Side-chain swaps in a nanobody against a Flavobacteriaceae DNA-binding protein

The target was a DNA-binding protein from Flavobacteriaceae, possibly a single domain of it: MIEADKEYLFTIGQNIAKARRRKKLTQVDVCVELKMDKPYLSSIENGRQNPTLLTLKKLADAIGVEVEEFLKD

The starting nanobody, numbered sequentially along its chain, was: QVQLVESGGGLVQAGGSLRLSCAASGITSFILGEGWYRQAPGKERELVAGINLIRSRTYYADSVKGRFTISRDNAKNTVYLQMNSLKPEDTAVYYCAALILLENIQWYWGQGTQVTVSS

A model of the two together, with the target as the first chain:
């Protein structure tokens, strides 16, 4: 159960980081736009947070992708 | 608001087959994964089969590999467990579970359906 949750959160975090890098954005670039703590974004990208749908939509908007890109390989 | 409803359980002779269905309703967001768990009397609940919808991958417990098949009908938001070559040790309450991003990412569970395999 806990292992399965971590796998999903890790996968979503990796997809966020991948989308951000493809747009040639640093974590700082995204954090400045969203007024978000850089350690918090890092923890999301490494699967250590259960982000809300609102947070995922904000990240998608800041990166310039649809939220679905984080939820599929 | 999210509701998972299992069906298809019952009494079957060893060697027989059953097909479980789990219909999901009330979903206005993303299903990330689905699975079937079972719990026999005096035992802990165990994952039997699952689908990771992010990676498009399936999982099976060793005890059911080659006998059970999980599948999904995306149009009906329904997941199935085809159970073949049933054994008395498959007797359990079977639960449908889904990992859903609604406000945040949470597991949702059905009420369970009894499967009894007689020798």

All structures and binding effects here were computed, and only experiments could confirm them.

1. Were the binder to take on I31T+L99P, the predicted result would be a large loss of binding against the starting design, our first template. The mutant could not be placed reliably on the target. In the binder, Ile31 of CDR1 had made no steady contact, while Leu99 of CDR3 had rested on target Tyr8. Proline restricts the backbone and may have distorted CDR3, but either swap could have been responsible.

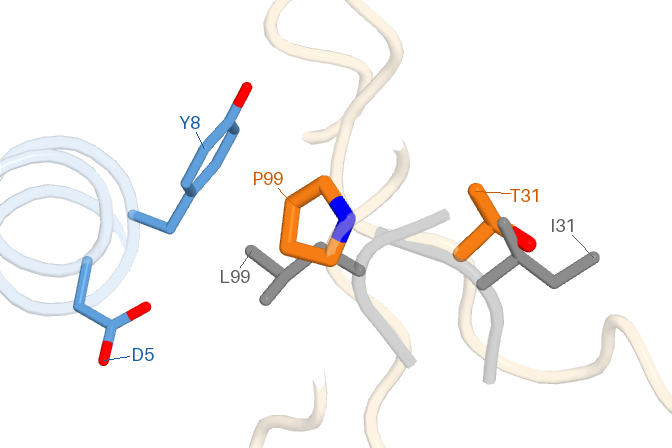
I31T+L99P near target Asp5 and Tyr8, with old side chains in gray, new ones in orange and target residues in blue. Dashes in these pictures mark polar contacts in a single prediction; only those that persist from model to model count as bonds in the text.

2. Once L32E+I105N was adopted, the modelled binder held the target far more loosely, with no dependable pose. Its Leu32, in CDR1, had lain against target Tyr8 and Leu71, nonpolar surroundings where a charge would probably be costly. Its Ile105, in CDR3, had hydrogen-bonded to target Asn50 through the backbone. Both swaps removed hydrophobic side chains, and their effects could not be separated.

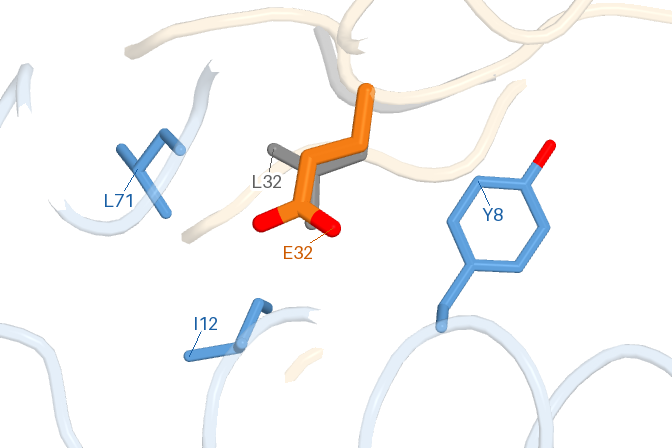
L32E laid onto the earlier design's pose, with target Tyr8, Ile12 and Leu71.

3. The G33L+N104Q mutant's predicted affinity sank far below the template's, and its position on the target became uncertain. Binder Gly33 had only grazed target Tyr8, and binder Asn104 had brushed the target loop from Asn50 to Thr52. Such light contacts explained little, though the larger side chains may have lacked room.

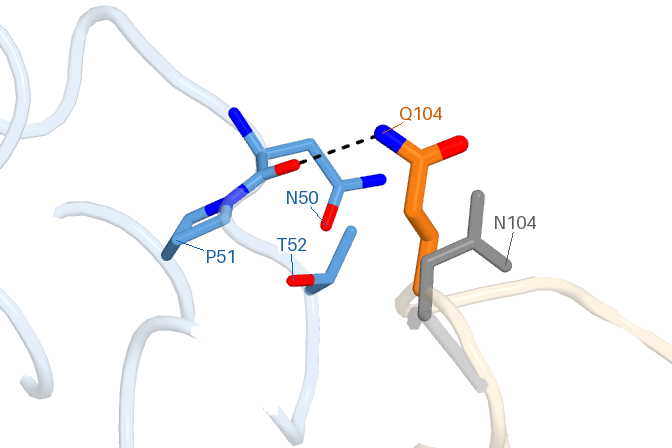
N104Q beside target Asn50, Pro51 and Thr52.

4. Following N52Y+L99V, the complex was predicted to be much less stable. No convincing binding arrangement emerged. Binder Asn52, in CDR2, and Leu99 had both leaned on target Tyr8, so enlarging one and shortening the other may have spoiled the fit around that ring.

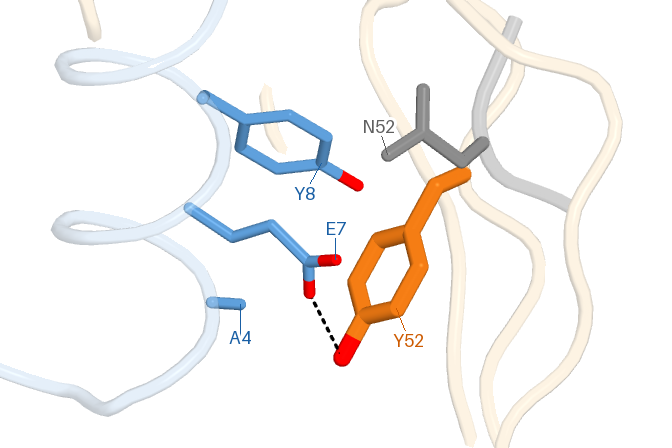
N52Y with target Ala4, Glu7 and Tyr8.

5. With F30Y+R55K, the computed result was an improvement in binding. In CDR1, binder Phe30 had sat against target Glu68 and Leu71. Tyrosine kept that packing, reached target Leu53 and added a hydrogen bond to Glu68, a sensible use of a hydroxyl where nonpolar surface meets an acid. In CDR2, Lys55 gave up arginine's hydrogen bonds to target Thr11 and Gln14, but still touched Thr11 and kept the salt bridge to Asp73. The contacts pointed toward the tyrosine, although neither swap was tested alone. This mutant became the template.

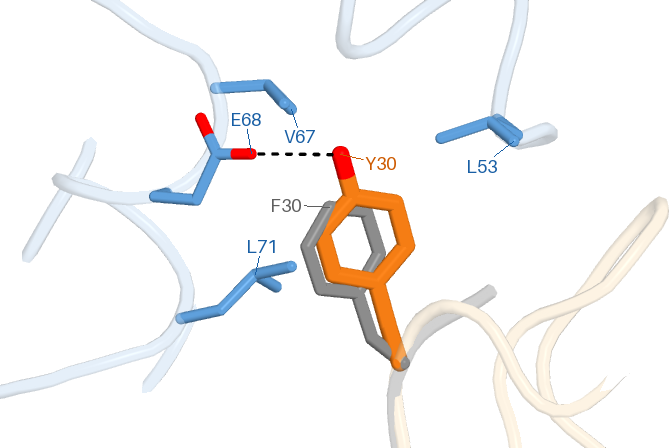
F30Y among target Leu53, Val67, Glu68 and Leu71.

6. Once N52D+I54V was introduced, the binder was expected to bind much more loosely. Its Asp52 still met target Tyr8, but brought a negative charge near an acidic part of the target. In CDR2, Ile54 had nestled among target Tyr8, Thr11, Ile12, Leu71 and Lys72. The shorter valine lost Ile12 and Lys72, while keeping the backbone hydrogen bond to Asp73. Charge repulsion and poorer packing were both plausible causes.

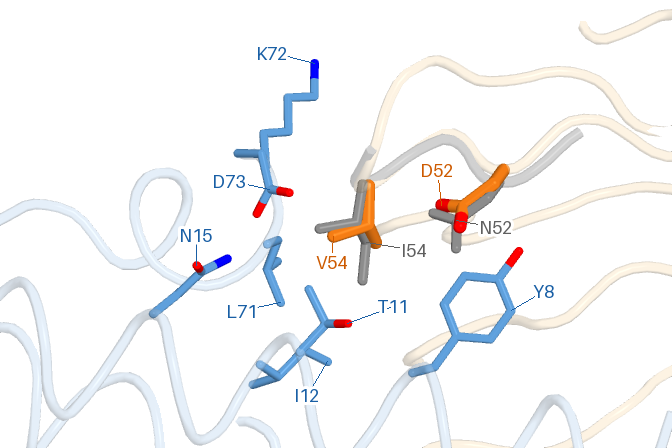
N52D+I54V with target Tyr8, Thr11, Ile12, Asn15, Leu71, Lys72 and Asp73.

7. The L101G mutant's computed affinity fell far below the template's, and no trustworthy pose remained. This time a single swap was responsible. Leu101, in the binder's CDR3, had covered a hydrophobic patch formed by target Leu53, Leu56 and Leu71. Glycine offered no side chain to bury there, and probably loosened the loop as well.

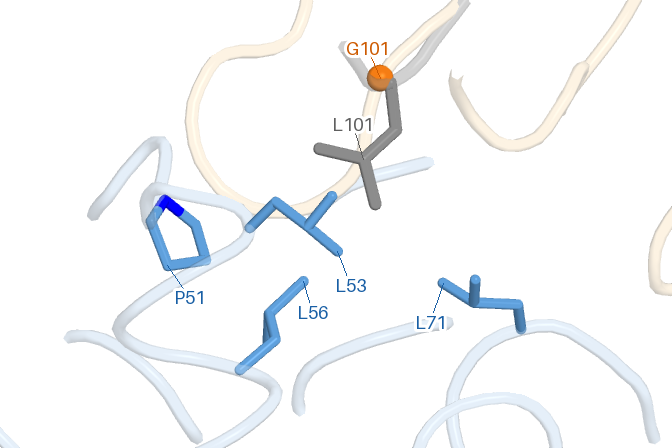
L101G laid onto the earlier design's pose, with target Pro51, Leu53, Leu56 and Leu71.

8. Following L53P+I105G, the modelled complex was far less stable, with no well-defined docking. The binder's own Leu53, in CDR2, had hardly reached target Lys72, and Ile105 had bonded to target Asn50 through its backbone. Proline stiffens a chain and glycine frees it, so either might have changed the shape of a binding loop.

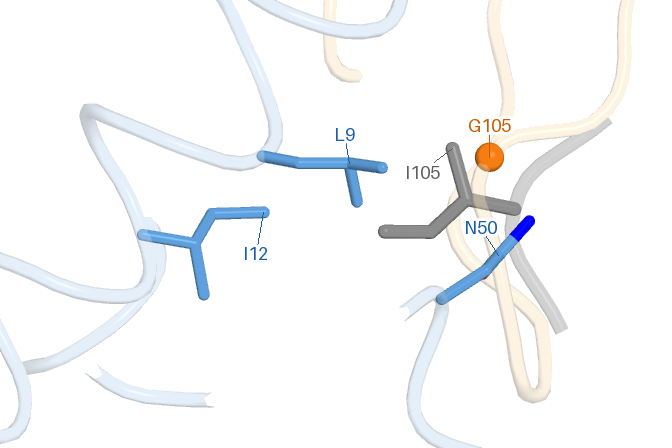
I105G laid onto the earlier design's pose, with target Leu9, Ile12 and Asn50.

9. Were the binder to take on L102V+I105Y, the expected result would be a severe loss of binding. The mutant found no reliable seat on the target. Both swaps lay in CDR3, where Leu102 had only skimmed target Leu53 and Ile105 had held target Asn50 by its backbone. A bulky ring at 105 may have crowded that contact, but this pair alone could not show it.

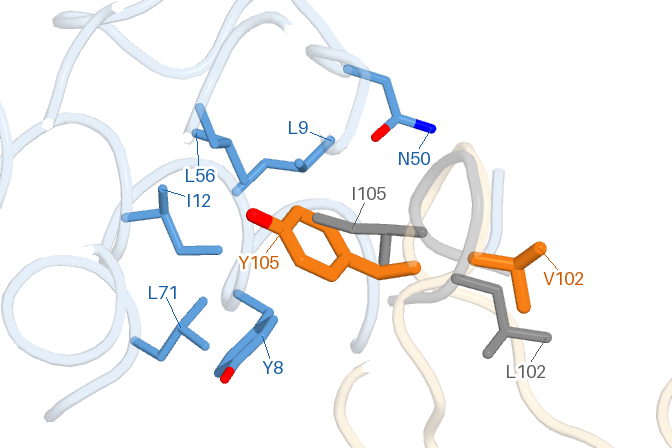
L102V+I105Y with target Tyr8, Leu9, Ile12, Asn50, Leu56 and Leu71.

10. Once L53N+I105V was adopted, the binder was predicted to bind about as before. Its Asn53, like the leucine, remained at the fringe of target Lys72. Val105, which branches next to the backbone as isoleucine does, kept the bond to target Asn50 and touched target Leu9. Binder Ser56 gained a hydrogen bond to Lys72, and binder Asn104 settled against Asn50. The added contacts brought no clear benefit, and the template stayed.

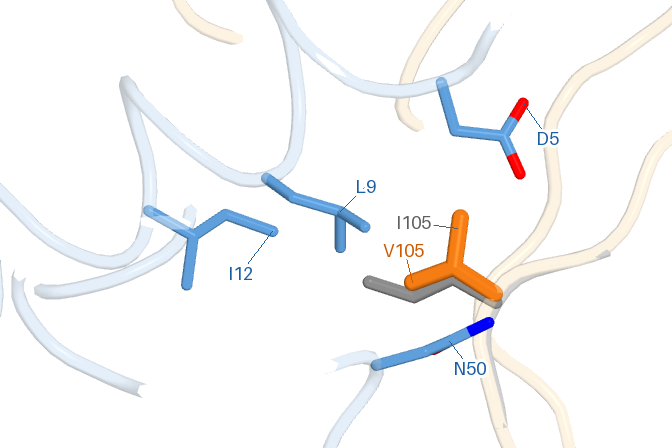
I105V with target Asp5, Leu9, Ile12 and Asn50.

11. The G33T+N52L mutant's predicted affinity dropped well below the template's, a large loss that left its pose unresolved. Binder Gly33 had lain at the edge of target Tyr8, and binder Asn52 directly against it. As in the earlier mutants at these positions, added bulk near the ring was a possible cause, but neither swap was isolated.

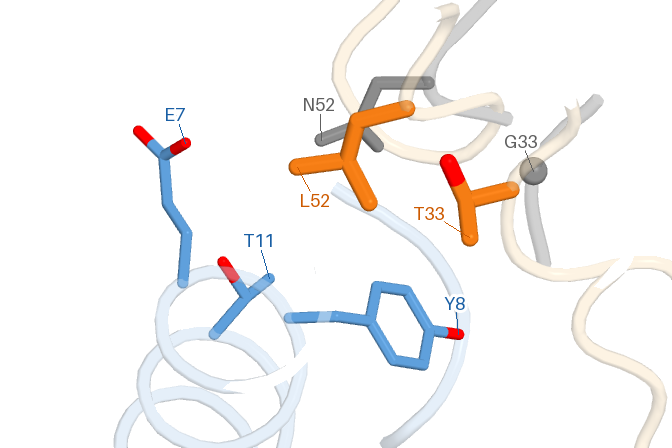
G33T+N52L near target Glu7, Tyr8 and Thr11.

12. Following N52R+I105L, the complex was computed to be much less stable, despite attractive new contacts. Binder Arg52 formed salt bridges to target Glu7 and Asp73. Leu105 kept its backbone bond to target Asn50 and reached Tyr8 and Leu9, while binder Leu32 gained a backbone hydrogen bond to Tyr8. However, binder Ile54 came away from target Tyr8, Thr11 and Ile12. The new interactions apparently could not repay that lost packing along the target helix.

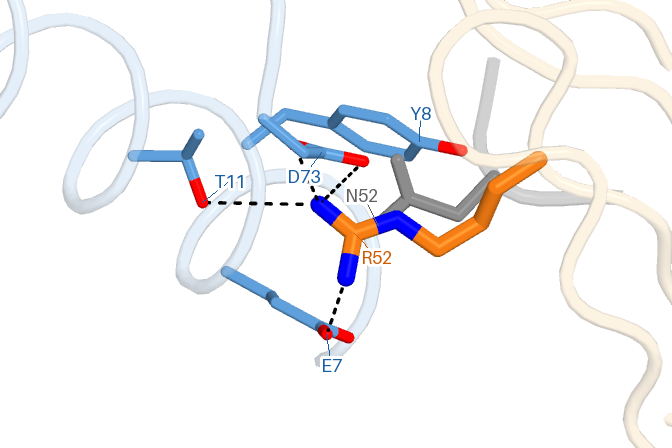
N52R with target Glu7, Tyr8, Thr11 and Asp73.

13. With L99P+Q106R in CDR3, the modelled result was a large loss of binding. Pro99 still touched target Tyr8, and position 106 made no lasting contact before or after. Elsewhere, binder Asn52, Ile105 and Trp107 picked up contacts with target Glu7, Leu9 and Ala4, respectively, while binder Leu32 lost target Leu71. The shift suggested a less favorable seating. Every mutant lacking Leu99 had fared badly, though each carried a second swap.

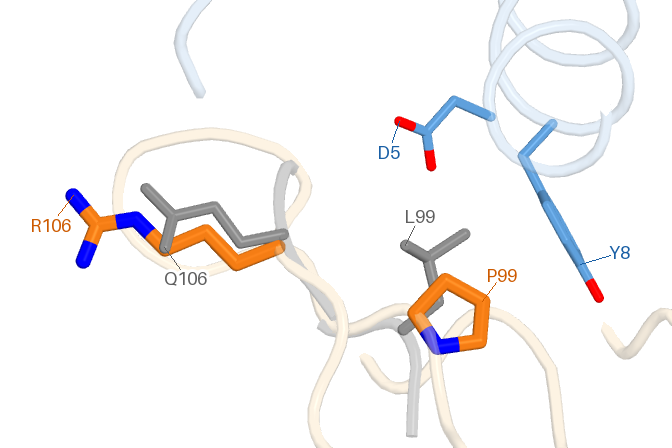
L99P+Q106R near target Asp5 and Tyr8.

14. Once L53D+L102N was in place, the binder was expected to hold the target more loosely. Its Asp53 lost the faint contact with target Lys72 instead of forming a salt bridge, and its Asn102 stayed on the margin of target Leu53. These small changes did not explain the loss, although extra negative charge might have been unwelcome near target Asp73.

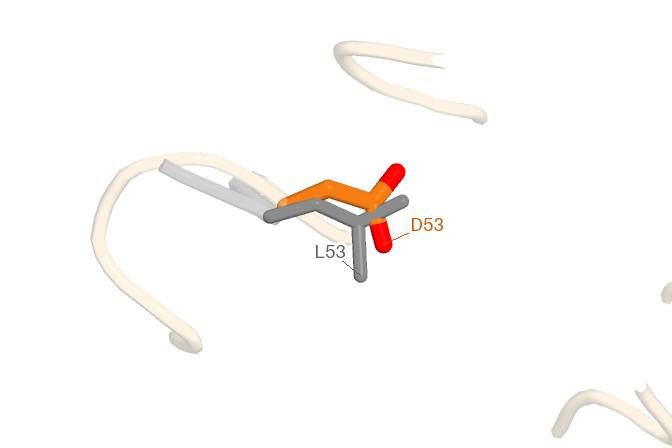
L53D, with no target residue close enough to be drawn.

15. The I54V mutant's predicted affinity sank below the template's. Valine again kept target Tyr8, Thr11, Leu71 and the backbone bond to Asp73, but fell short of Ile12 and Lys72. Removing a single methyl group was enough to matter, presumably because isoleucine filled this site better. The loss was smaller than with N52D+I54V, implying that Asp52 had done additional harm there.

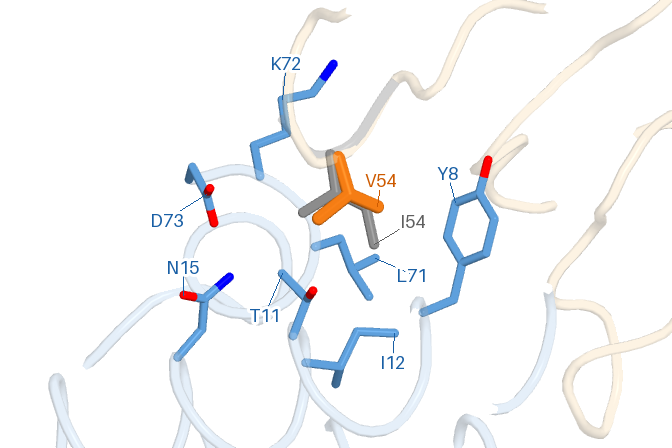
I54V with target Tyr8, Thr11, Ile12, Asn15, Leu71, Lys72 and Asp73.

16. Following E103Q+I105V, the modelled complex was about equally stable. Binder Glu103, in CDR3, had bonded to target Leu53 backbone to backbone, and glutamine did the same, so the charge appeared dispensable. Val105 again touched target Leu9 and held Asn50, with binder Asn104 also resting on Asn50. The template was retained.

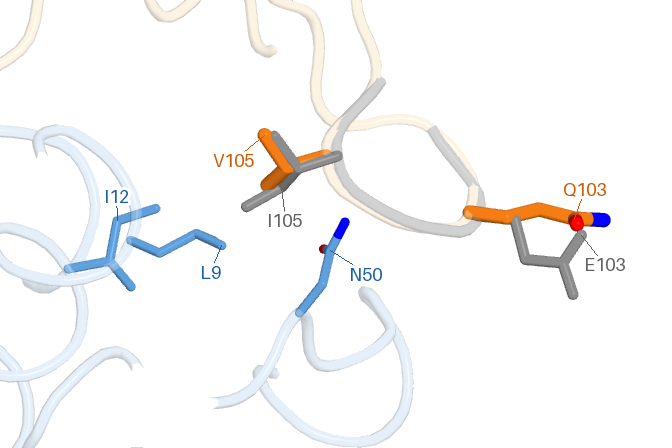
E103Q+I105V with target Leu9, Ile12 and Asn50.

17. With L102V alone, the predicted result was an improvement in binding. Like leucine, binder Val102 scarcely met target Leu53, so its contacts did not explain the gain. Valine may have steadied CDR3 between Leu101 and Glu103, which both engaged the target. The result also pointed to Tyr105 as the source of trouble in L102V+I105Y. This mutant became the template.

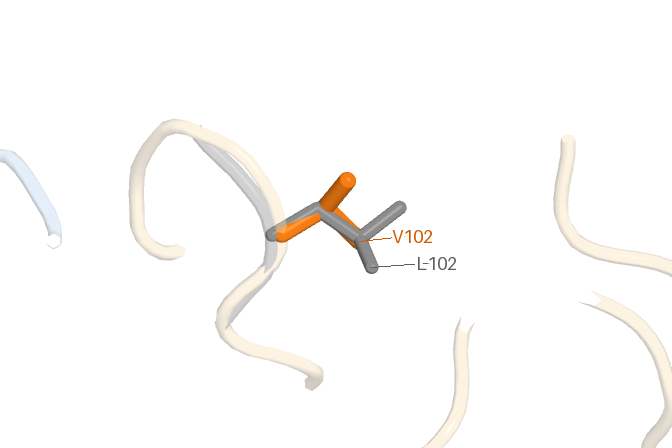
L102V, with no target residue close enough to be drawn.

The best design overall carried F30Y+R55K+L102V. It was predicted to bind far better than the starting nanobody, with moderate confidence in the modelled interface.

Its sequence was: QVQLVESGGGLVQAGGSLRLSCAASGITSYILGEGWYRQAPGKERELVAGINLIKSRTYYADSVKGRFTISRDNAKNTVYLQMNSLKPEDTAVYYCAALILVENIQWYWGQGTQVTVSS

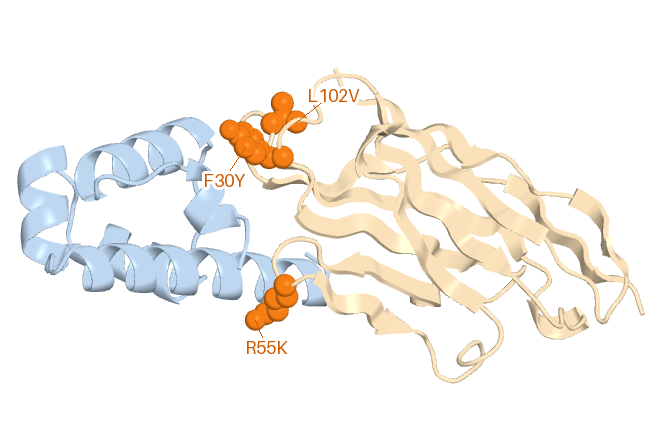
The whole final complex, with the target in pale blue, the binder in pale orange and the side chains that differ from the start as orange spheres.

So what did this target want? The predictions favored close hydrophobic packing around its Tyr8 and Leu71. The clearest evidence was for binder Ile54, reaching target Ile12, and binder Leu101, covering target Leu53 and Leu71, since trimming either alone weakened predicted binding. Binder Leu32, Asn52 and Leu99 surrounded Tyr8 and were best left alone, as was nearby Gly33, although all were changed only in pairs.

Around that core, the predictions favored tyrosine at binder position 30, lying against target Leu53, Val67 and Leu71 and hydrogen-bonding to Glu68, together with a positive residue at 55 facing target Asp73. Backbone bonds from binder positions 54, 103 and 105 to target Asp73, Leu53 and Asn50 persisted in the final design, as did the hydrogen bond from binder Trp107 to target Asp5. Valine was preferred at 102, glutamate or glutamine served at 103, and isoleucine or valine suited 105.

The predictions argued against proline or glycine swaps in the binding loops, extra bulk beside target Tyr8, and new acidic residues at binder positions 32, 52 or 53, though most of that evidence came from paired swaps. They also gave no support to gaining salt bridges at the expense of the hydrophobic core.